# Substitutions in a nanobody designed against PET191

The target was cytochrome c oxidase assembly protein PET191 N terminal, from Cyclophyllidea.

Target sequence: MFDSKYRGICEDQKVELLLCLLKSDCCQKLRKIPRDCLKEENFPRECTIARHNFDRCRAEIVSTPCTLFP

Starting nanobody, numbered sequentially: QVQLQESGGGLVQAGESLRLSCAASGGTSSISAMGWFRQAPGKEREFVASIFWKYGITYAMDFVKGRFTISRDNSKNTLYLQMNSLKPEDTAVYYCAADKEVFLAGSGGDADYWGQGTQVTVSS

Predicted structure:
Amino acid sequence: MFDSKYRGICEDQKVELLLCLLKSDCCQKLRKIPRDCLKEENFPRECTIARHNFDRCRAEIVSTPCTLFP
Amino acid sequence: QVQLQESGGGLVQAGESLRLSCAASGGTSSISAMGWFRQAPGKEREFVASIFWKYGITYAMDFVKGRFTISRDNSKNTLYLQMNSLKPEDTAVYYCAADKEVFLAGSGGDADYWGQGTQVTVSS
């Protein structure tokens, strides 16, 4: 039942970003949920690389030629 | 439509154990993560532990690490939270949650689907 069909785009980068947020003081000490820690006022600076990797993954999908088409 | 039903909450003494269960039903094929959140009176909801379906990776927050263990039974579509060495500070309503985007970008919330919650009360 918990069938992980092909997940959304960039799922590895999403998981890495989530884990970075969960390990940060935003989630560990302030006890905020990860979505709140993604907001700019709360974003942990140590997660900037993981966020950039996700953003880069998204950008690469937009720039991929028609080989991903149908 | 995913429906989540929690069970296993109750009143226990400090140091005792409880196991929470979350039975999932409906169209679960798009779910990428399931986990547990909790909300104590007067506090904001907080993340406790999660499992990510594709690789079976689990994560638990440091404030429960070593005491709480998350697991799943895929044949029953059921998520478990084994809570050991309970403390009064663990008193809260515990919510099962499921999400299509690993709890990062749900529509207006931190998860796409929520259970009704089950109360856990730990007395000293």

All structures and binding effects described here were computed rather than measured.

## Mutant 1

The binder bearing W53V and Y59R was predicted to fall far short of the running best, then the starting design. In the binder's CDR2, W53 had packed against target F2, while Y59 had covered target L19, L22 and K23 and hydrogen-bonded to Q28. The mutant could not be placed reliably, leaving the cause unresolved.

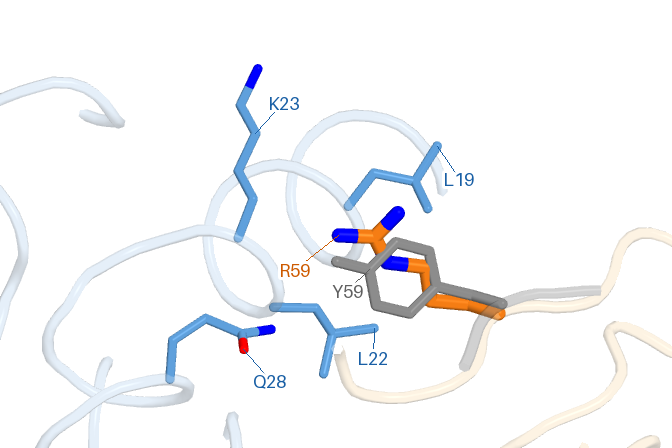
Y59R near target L19, L22, K23 and Q28, with the old side chain gray, the new one orange and target residues blue. The close-ups each come from a single predicted structure, whose polar contacts are dashed; the text goes by what most predictions agree on, which may be fewer bonds.

## Mutant 2

Once F52Y, W53L and G108P were introduced, modelled binding loosened. Binder F52 had rested on target L18 and L19, and W53 on target F2, whereas G108 in CDR3 had only grazed target R35. No dependable structure emerged to separate their effects.

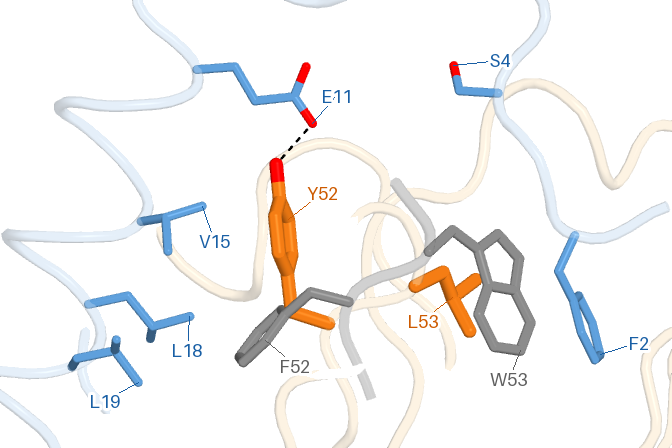
F52Y and W53L near target F2, V15, L18 and L19.

## Mutant 3

The predicted consequence of F52Y and G109S was weakened binding. The mutant's position was uncertain, but the tyrosine hydroxyl may have suited target L18 and L19 poorly, or serine may have disturbed the backbone hydrogen bond from binder G109 to target R35.

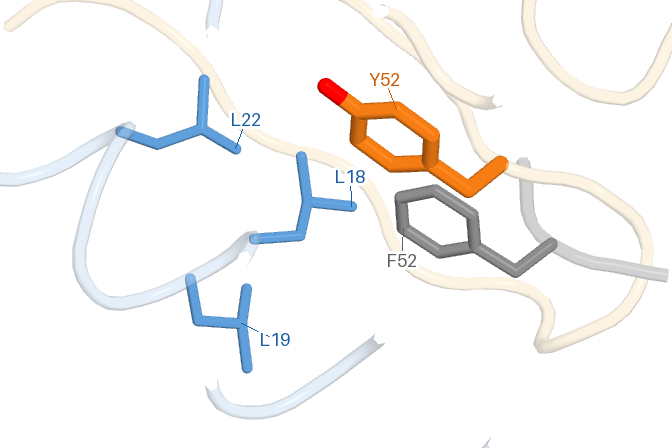
F52Y beside target L18, L19 and L22.

## Mutant 4

Following W53L and D110E, the binder was expected to bind about as strongly as before. Binder L53 still met target F2, and E110 in CDR3 still met target I33, suggesting tolerance at both positions. Binder K54 and R72 gained contacts with target E11 and F2, respectively, but the pair of substitutions was not retained.

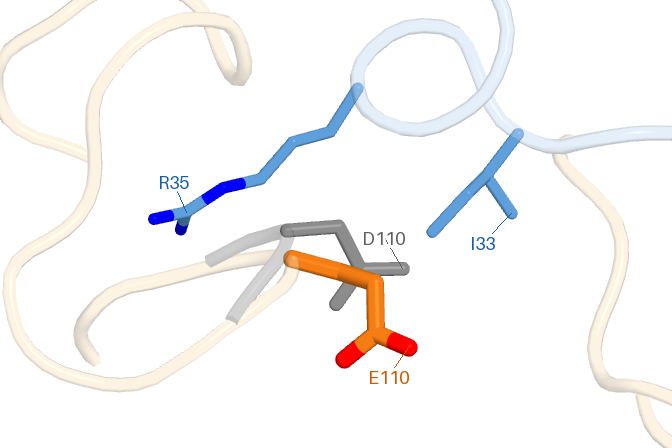
D110E beside target I33 and R35.

## Mutant 5

The binder bearing F52L and Y55F was predicted to perform like the running best, which stayed unchanged. Binder L52 kept target L18 and exchanged L19 for V15. Binder F55 also packed against V15, whereas Y55 had only brushed target R7 and D12. Leucine apparently preserved the nonpolar match to this helix.

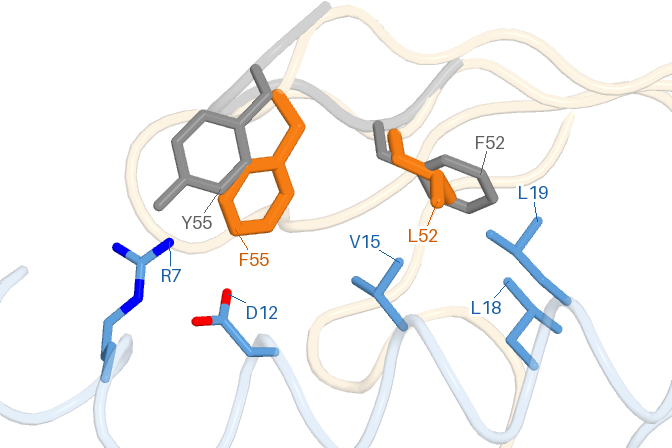
F52L and Y55F near target R7, D12, V15, L18 and L19.

## Mutant 6

Once F52R, Y59A and G109N were introduced, predicted binding became far looser, with no reliable placement. Both aromatic rings that had covered target L18, L19 and L22 were gone, which plausibly cost hydrophobic packing. Replacing the glycine bonded to target R35 may also have contributed.

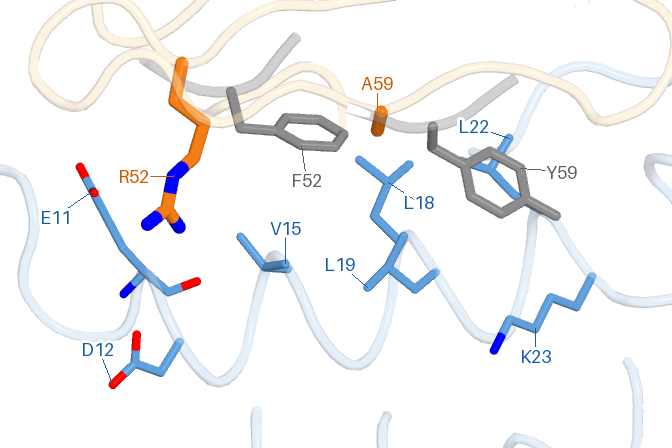
F52R and Y59A near target L18, L19, L22 and K23.

## Mutant 7

The predicted consequence of W53L, K54R and Y55R was strengthened binding, and this mutant became the running best. Binder L53 stayed on target F2. Binder R54 kept the lysine's contact with target R7 and added E11, while R55 packed on target V15 and formed a salt bridge with E16. Binder R72 also gained packing on target F2, and binder N77 a hydrogen bond to its backbone. The arginines probably complemented the helix's acidic residues, although no substitution was tested alone.

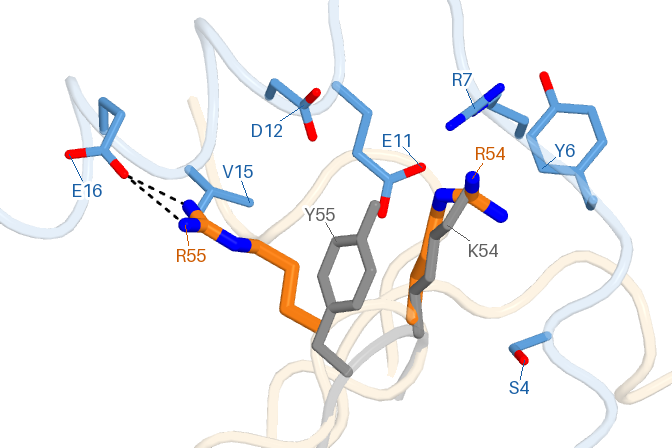
K54R and Y55R near target R7, E11, V15 and E16.

## Mutant 8

Following V102I and L104I in CDR3, the binder was expected to bind more weakly. Binder I102 added target L18 to K14 and V15, and I104 kept target K14, L17, L18 and L38. These contacts did not explain the decline.

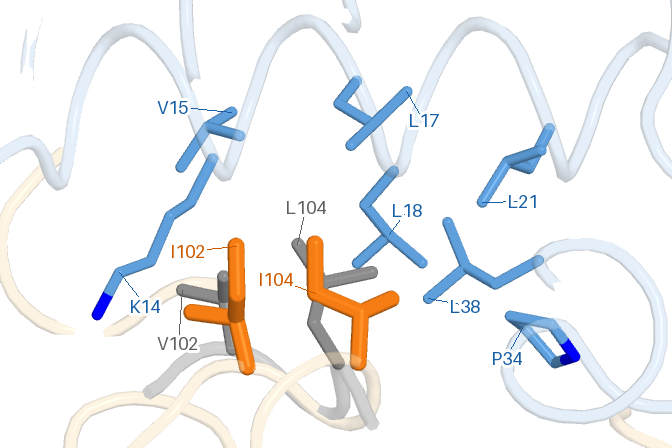
V102I and L104I near target K14, V15, L17, L18 and L38.

## Mutant 9

The binder bearing S29Y, Y59R and L104F was predicted to underperform the running best by a wide margin. In CDR1, Y29 lost the serine's contact with target D3. Binder R59 kept target L22 and K23 but lost L19 and the Q28 hydrogen bond, and binder M61 left target L22. These losses may have outweighed gains such as binder F104 reaching target F54.

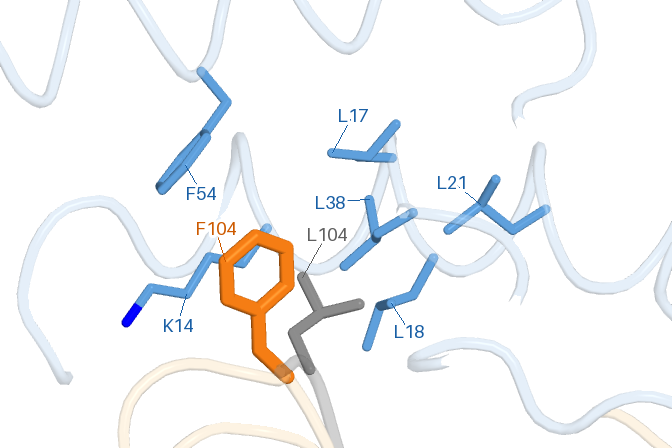
L104F among target K14, L17, L18, L38 and F54.

## Mutant 10

Once S32L and Y59N were introduced, modelled binding loosened. Binder L32 gained packing on target Y6 and G8, but N59 held only target L22, giving up L19, K23 and the Q28 hydrogen bond. Like arginine, asparagine seemed unable to reproduce tyrosine's combination of broad packing and a well-placed polar group.

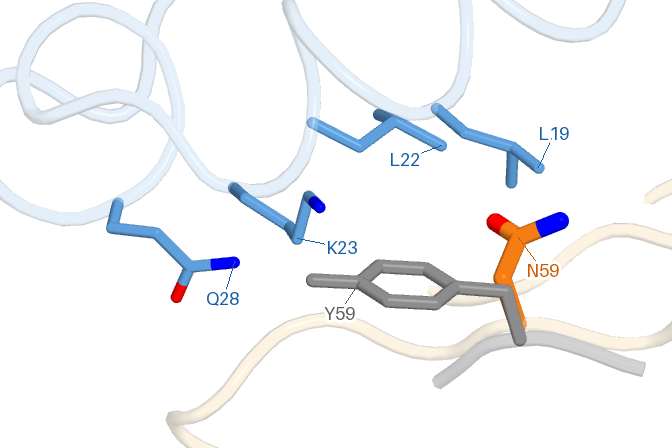
Y59N beside target L19, L22, K23 and Q28.

## Mutant 11

The predicted consequence of S30T, S32N and L53M was preserved binding, and the running best stood. Binder N32 gained a hydrogen bond to target E11, and M53 remained on target F2. The gains may have been offset as binder T30 lost target Y6 and binder F52 lost target L19.

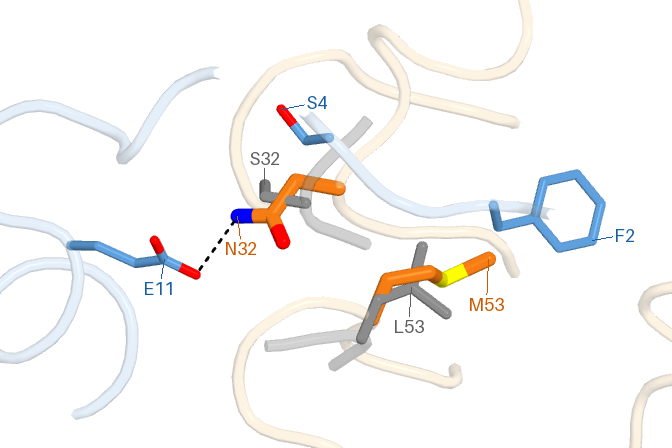
L53M and S32N near target F2, S4 and E11.

## Mutant 12

Following S32A and D110E, the binder was expected to bind much as before, and neither substitution was kept. Binder A32, like serine, only skimmed target E11, while E110 retained both the negative charge and the contact with target I33.

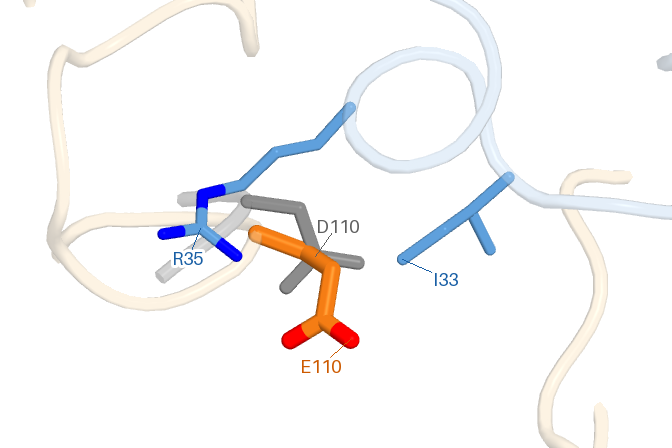
D110E near target I33 and R35.

## Mutant 13

The binder bearing T28V and L104D was predicted to underperform the running best. Binder V28, lacking a hydroxyl, lost the hydrogen bond to the backbone of target M1. Binder D104 withdrew from target K14, L17, L18 and L38, probably because burying a carboxylate among leucines is costly.

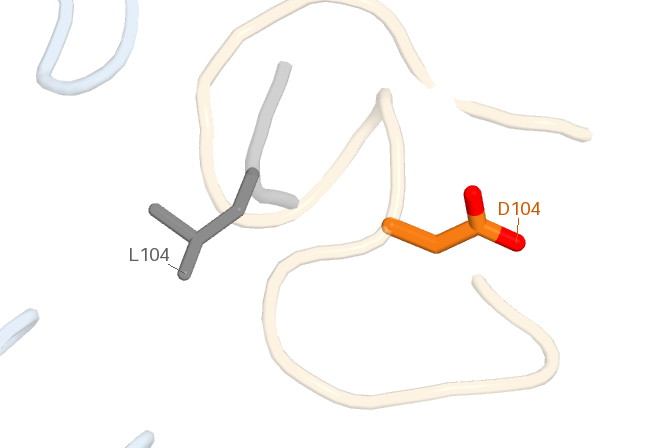
L104D, with the previous binder superimposed on the new pose.

## Mutant 14

Once S32N, F52Y and G109D were introduced, predicted binding became much looser, and no trustworthy pose was found. S32N had been tolerated in mutant 11, so the likelier causes were the added hydroxyl near target L18 and L19 or the replacement of a flexible glycine near target R35.

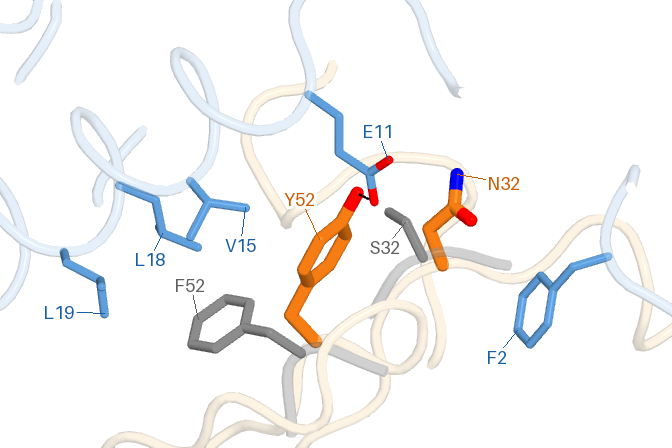
F52Y and S32N near target E11, V15, L18 and L19.

## Mutant 15

The predicted consequence of F52Y, R54K and F103L was greatly weakened binding. Binder R54 had packed on target R7 and E11, whereas F103 had scarcely reached target P34. As with every earlier F52Y mutant, the placement was uncertain, implicating that substitution without isolating it.

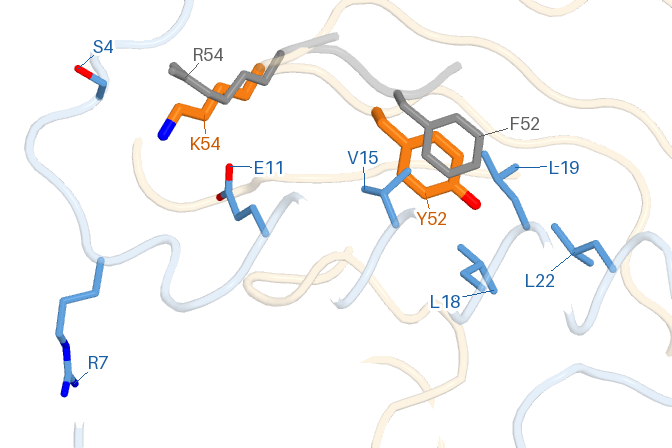
R54K and F52Y near target R7, E11, L18 and L19.

## Mutant 16

Following L53R and D110A, the binder was expected to bind more strongly and became the running best. Binder R53 kept target F2, packed on Y6, hydrogen-bonded to the Y6 backbone and formed a salt bridge with E11. Arginine apparently supplied both a nonpolar stem and a useful charged tip. Binder A110 kept target I33 without a charge, and its share of the gain was not isolated. Elsewhere, binder I31 and I51 gained target F2, while binder R55 left target V15.

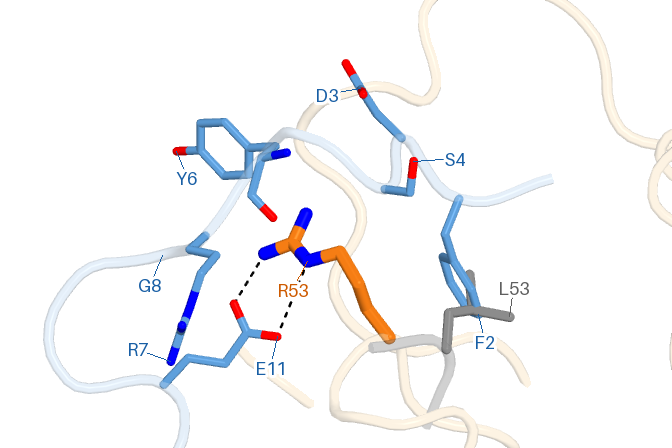
L53R among target F2, Y6, R7 and E11.

## Mutant 17

The binder bearing S29H, I31W and R53W was predicted to underperform the running best. None of the new side chains held a stable target contact, so their positions lost packing on target F2 and the bonds to Y6 and E11. Since W53 had reached F2 in the starting design, the bulky binder W31 may have helped displace the target's N terminus.

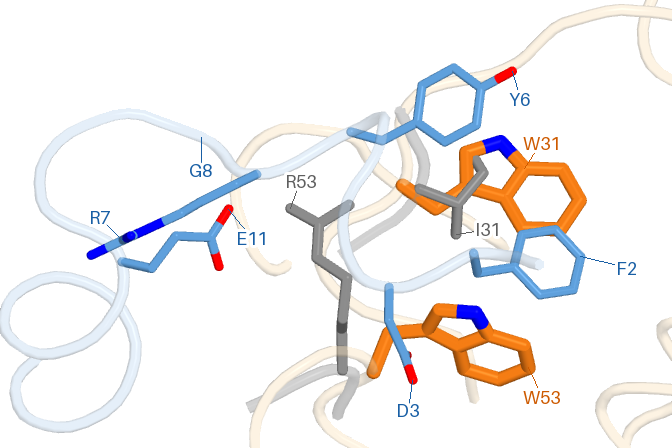
R53W and I31W near target F2, Y6 and E11.

## Mutant 18

Once M34F and F103Y were introduced, modelled binding became far looser. Binder F34 still touched target M1 and F2, and Y103 settled against target R35. However, binder T28 lost its hydrogen bond to target M1, and binder I31 and M61 lost target F2 and L22, respectively. The rigid F34 ring may have disturbed its neighbours, but the contacts only partly explained so large a decline.

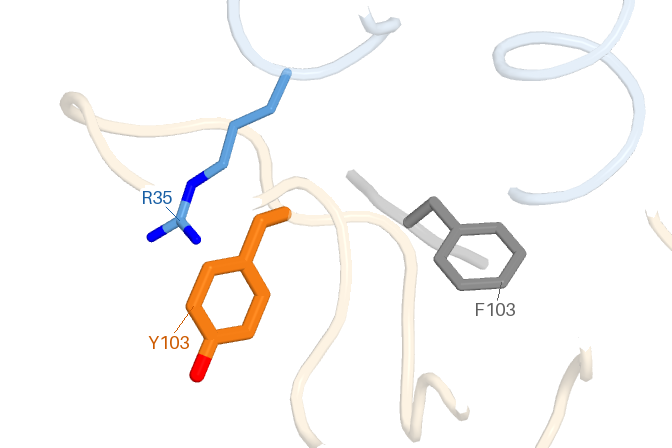
F103Y beside target R35, with the previous binder superimposed on the new pose.

## Final design and target preferences

The overall best was mutant 16: QVQLQESGGGLVQAGESLRLSCAASGGTSSISAMGWFRQAPGKEREFVASIFRRRGITYAMDFVKGRFTISRDNSKNTLYLQMNSLKPEDTAVYYCAADKEVFLAGSGGAADYWGQGTQVTVSS

It carried W53R, K54R, Y55R and D110A relative to the starting design and was predicted to bind far better, with moderate confidence in the modelled interface.

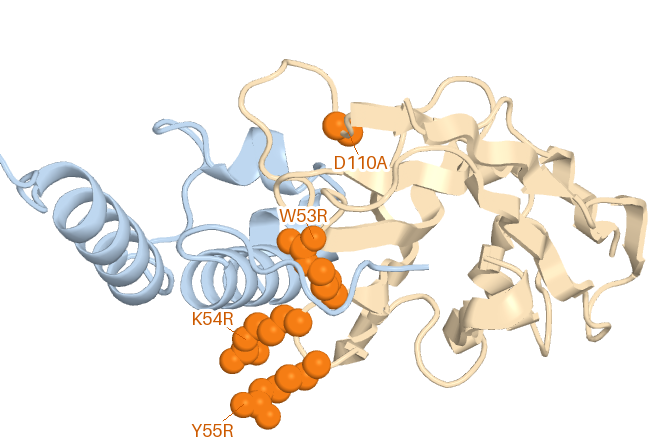
The final complex, with the target pale blue, the binder pale orange and side chains differing from the start as orange spheres.

The predictions favored nonpolar packing on the target's helical leucines. This meant phenylalanine, or possibly leucine, at binder position 52 against target L18 and L19; tyrosine at 59, covering target L19, L22 and K23 and bonding to Q28; and leucine at 104 against target L17, L18 and L38.

Beside that patch, they favored CDR2 arginines, with binder R53 pairing with target E11 and R54 with target D12. Binder R55 was carried forward, although its salt bridge was absent from the final model. Binder T28, I31 and M34 held target M1 and F2 through a hydrogen bond and aliphatic packing, and alanine sufficed at binder position 110.

The predictions disfavored mutants with tyrosine or arginine at binder position 52, any tested replacement of Y59 or L104, or aromatic bulk at 31 or 34. Changes to binder G108 and G109 also fared poorly, but always accompanied a change at 52. Because every mutant combined substitutions, these preferences remain inferences.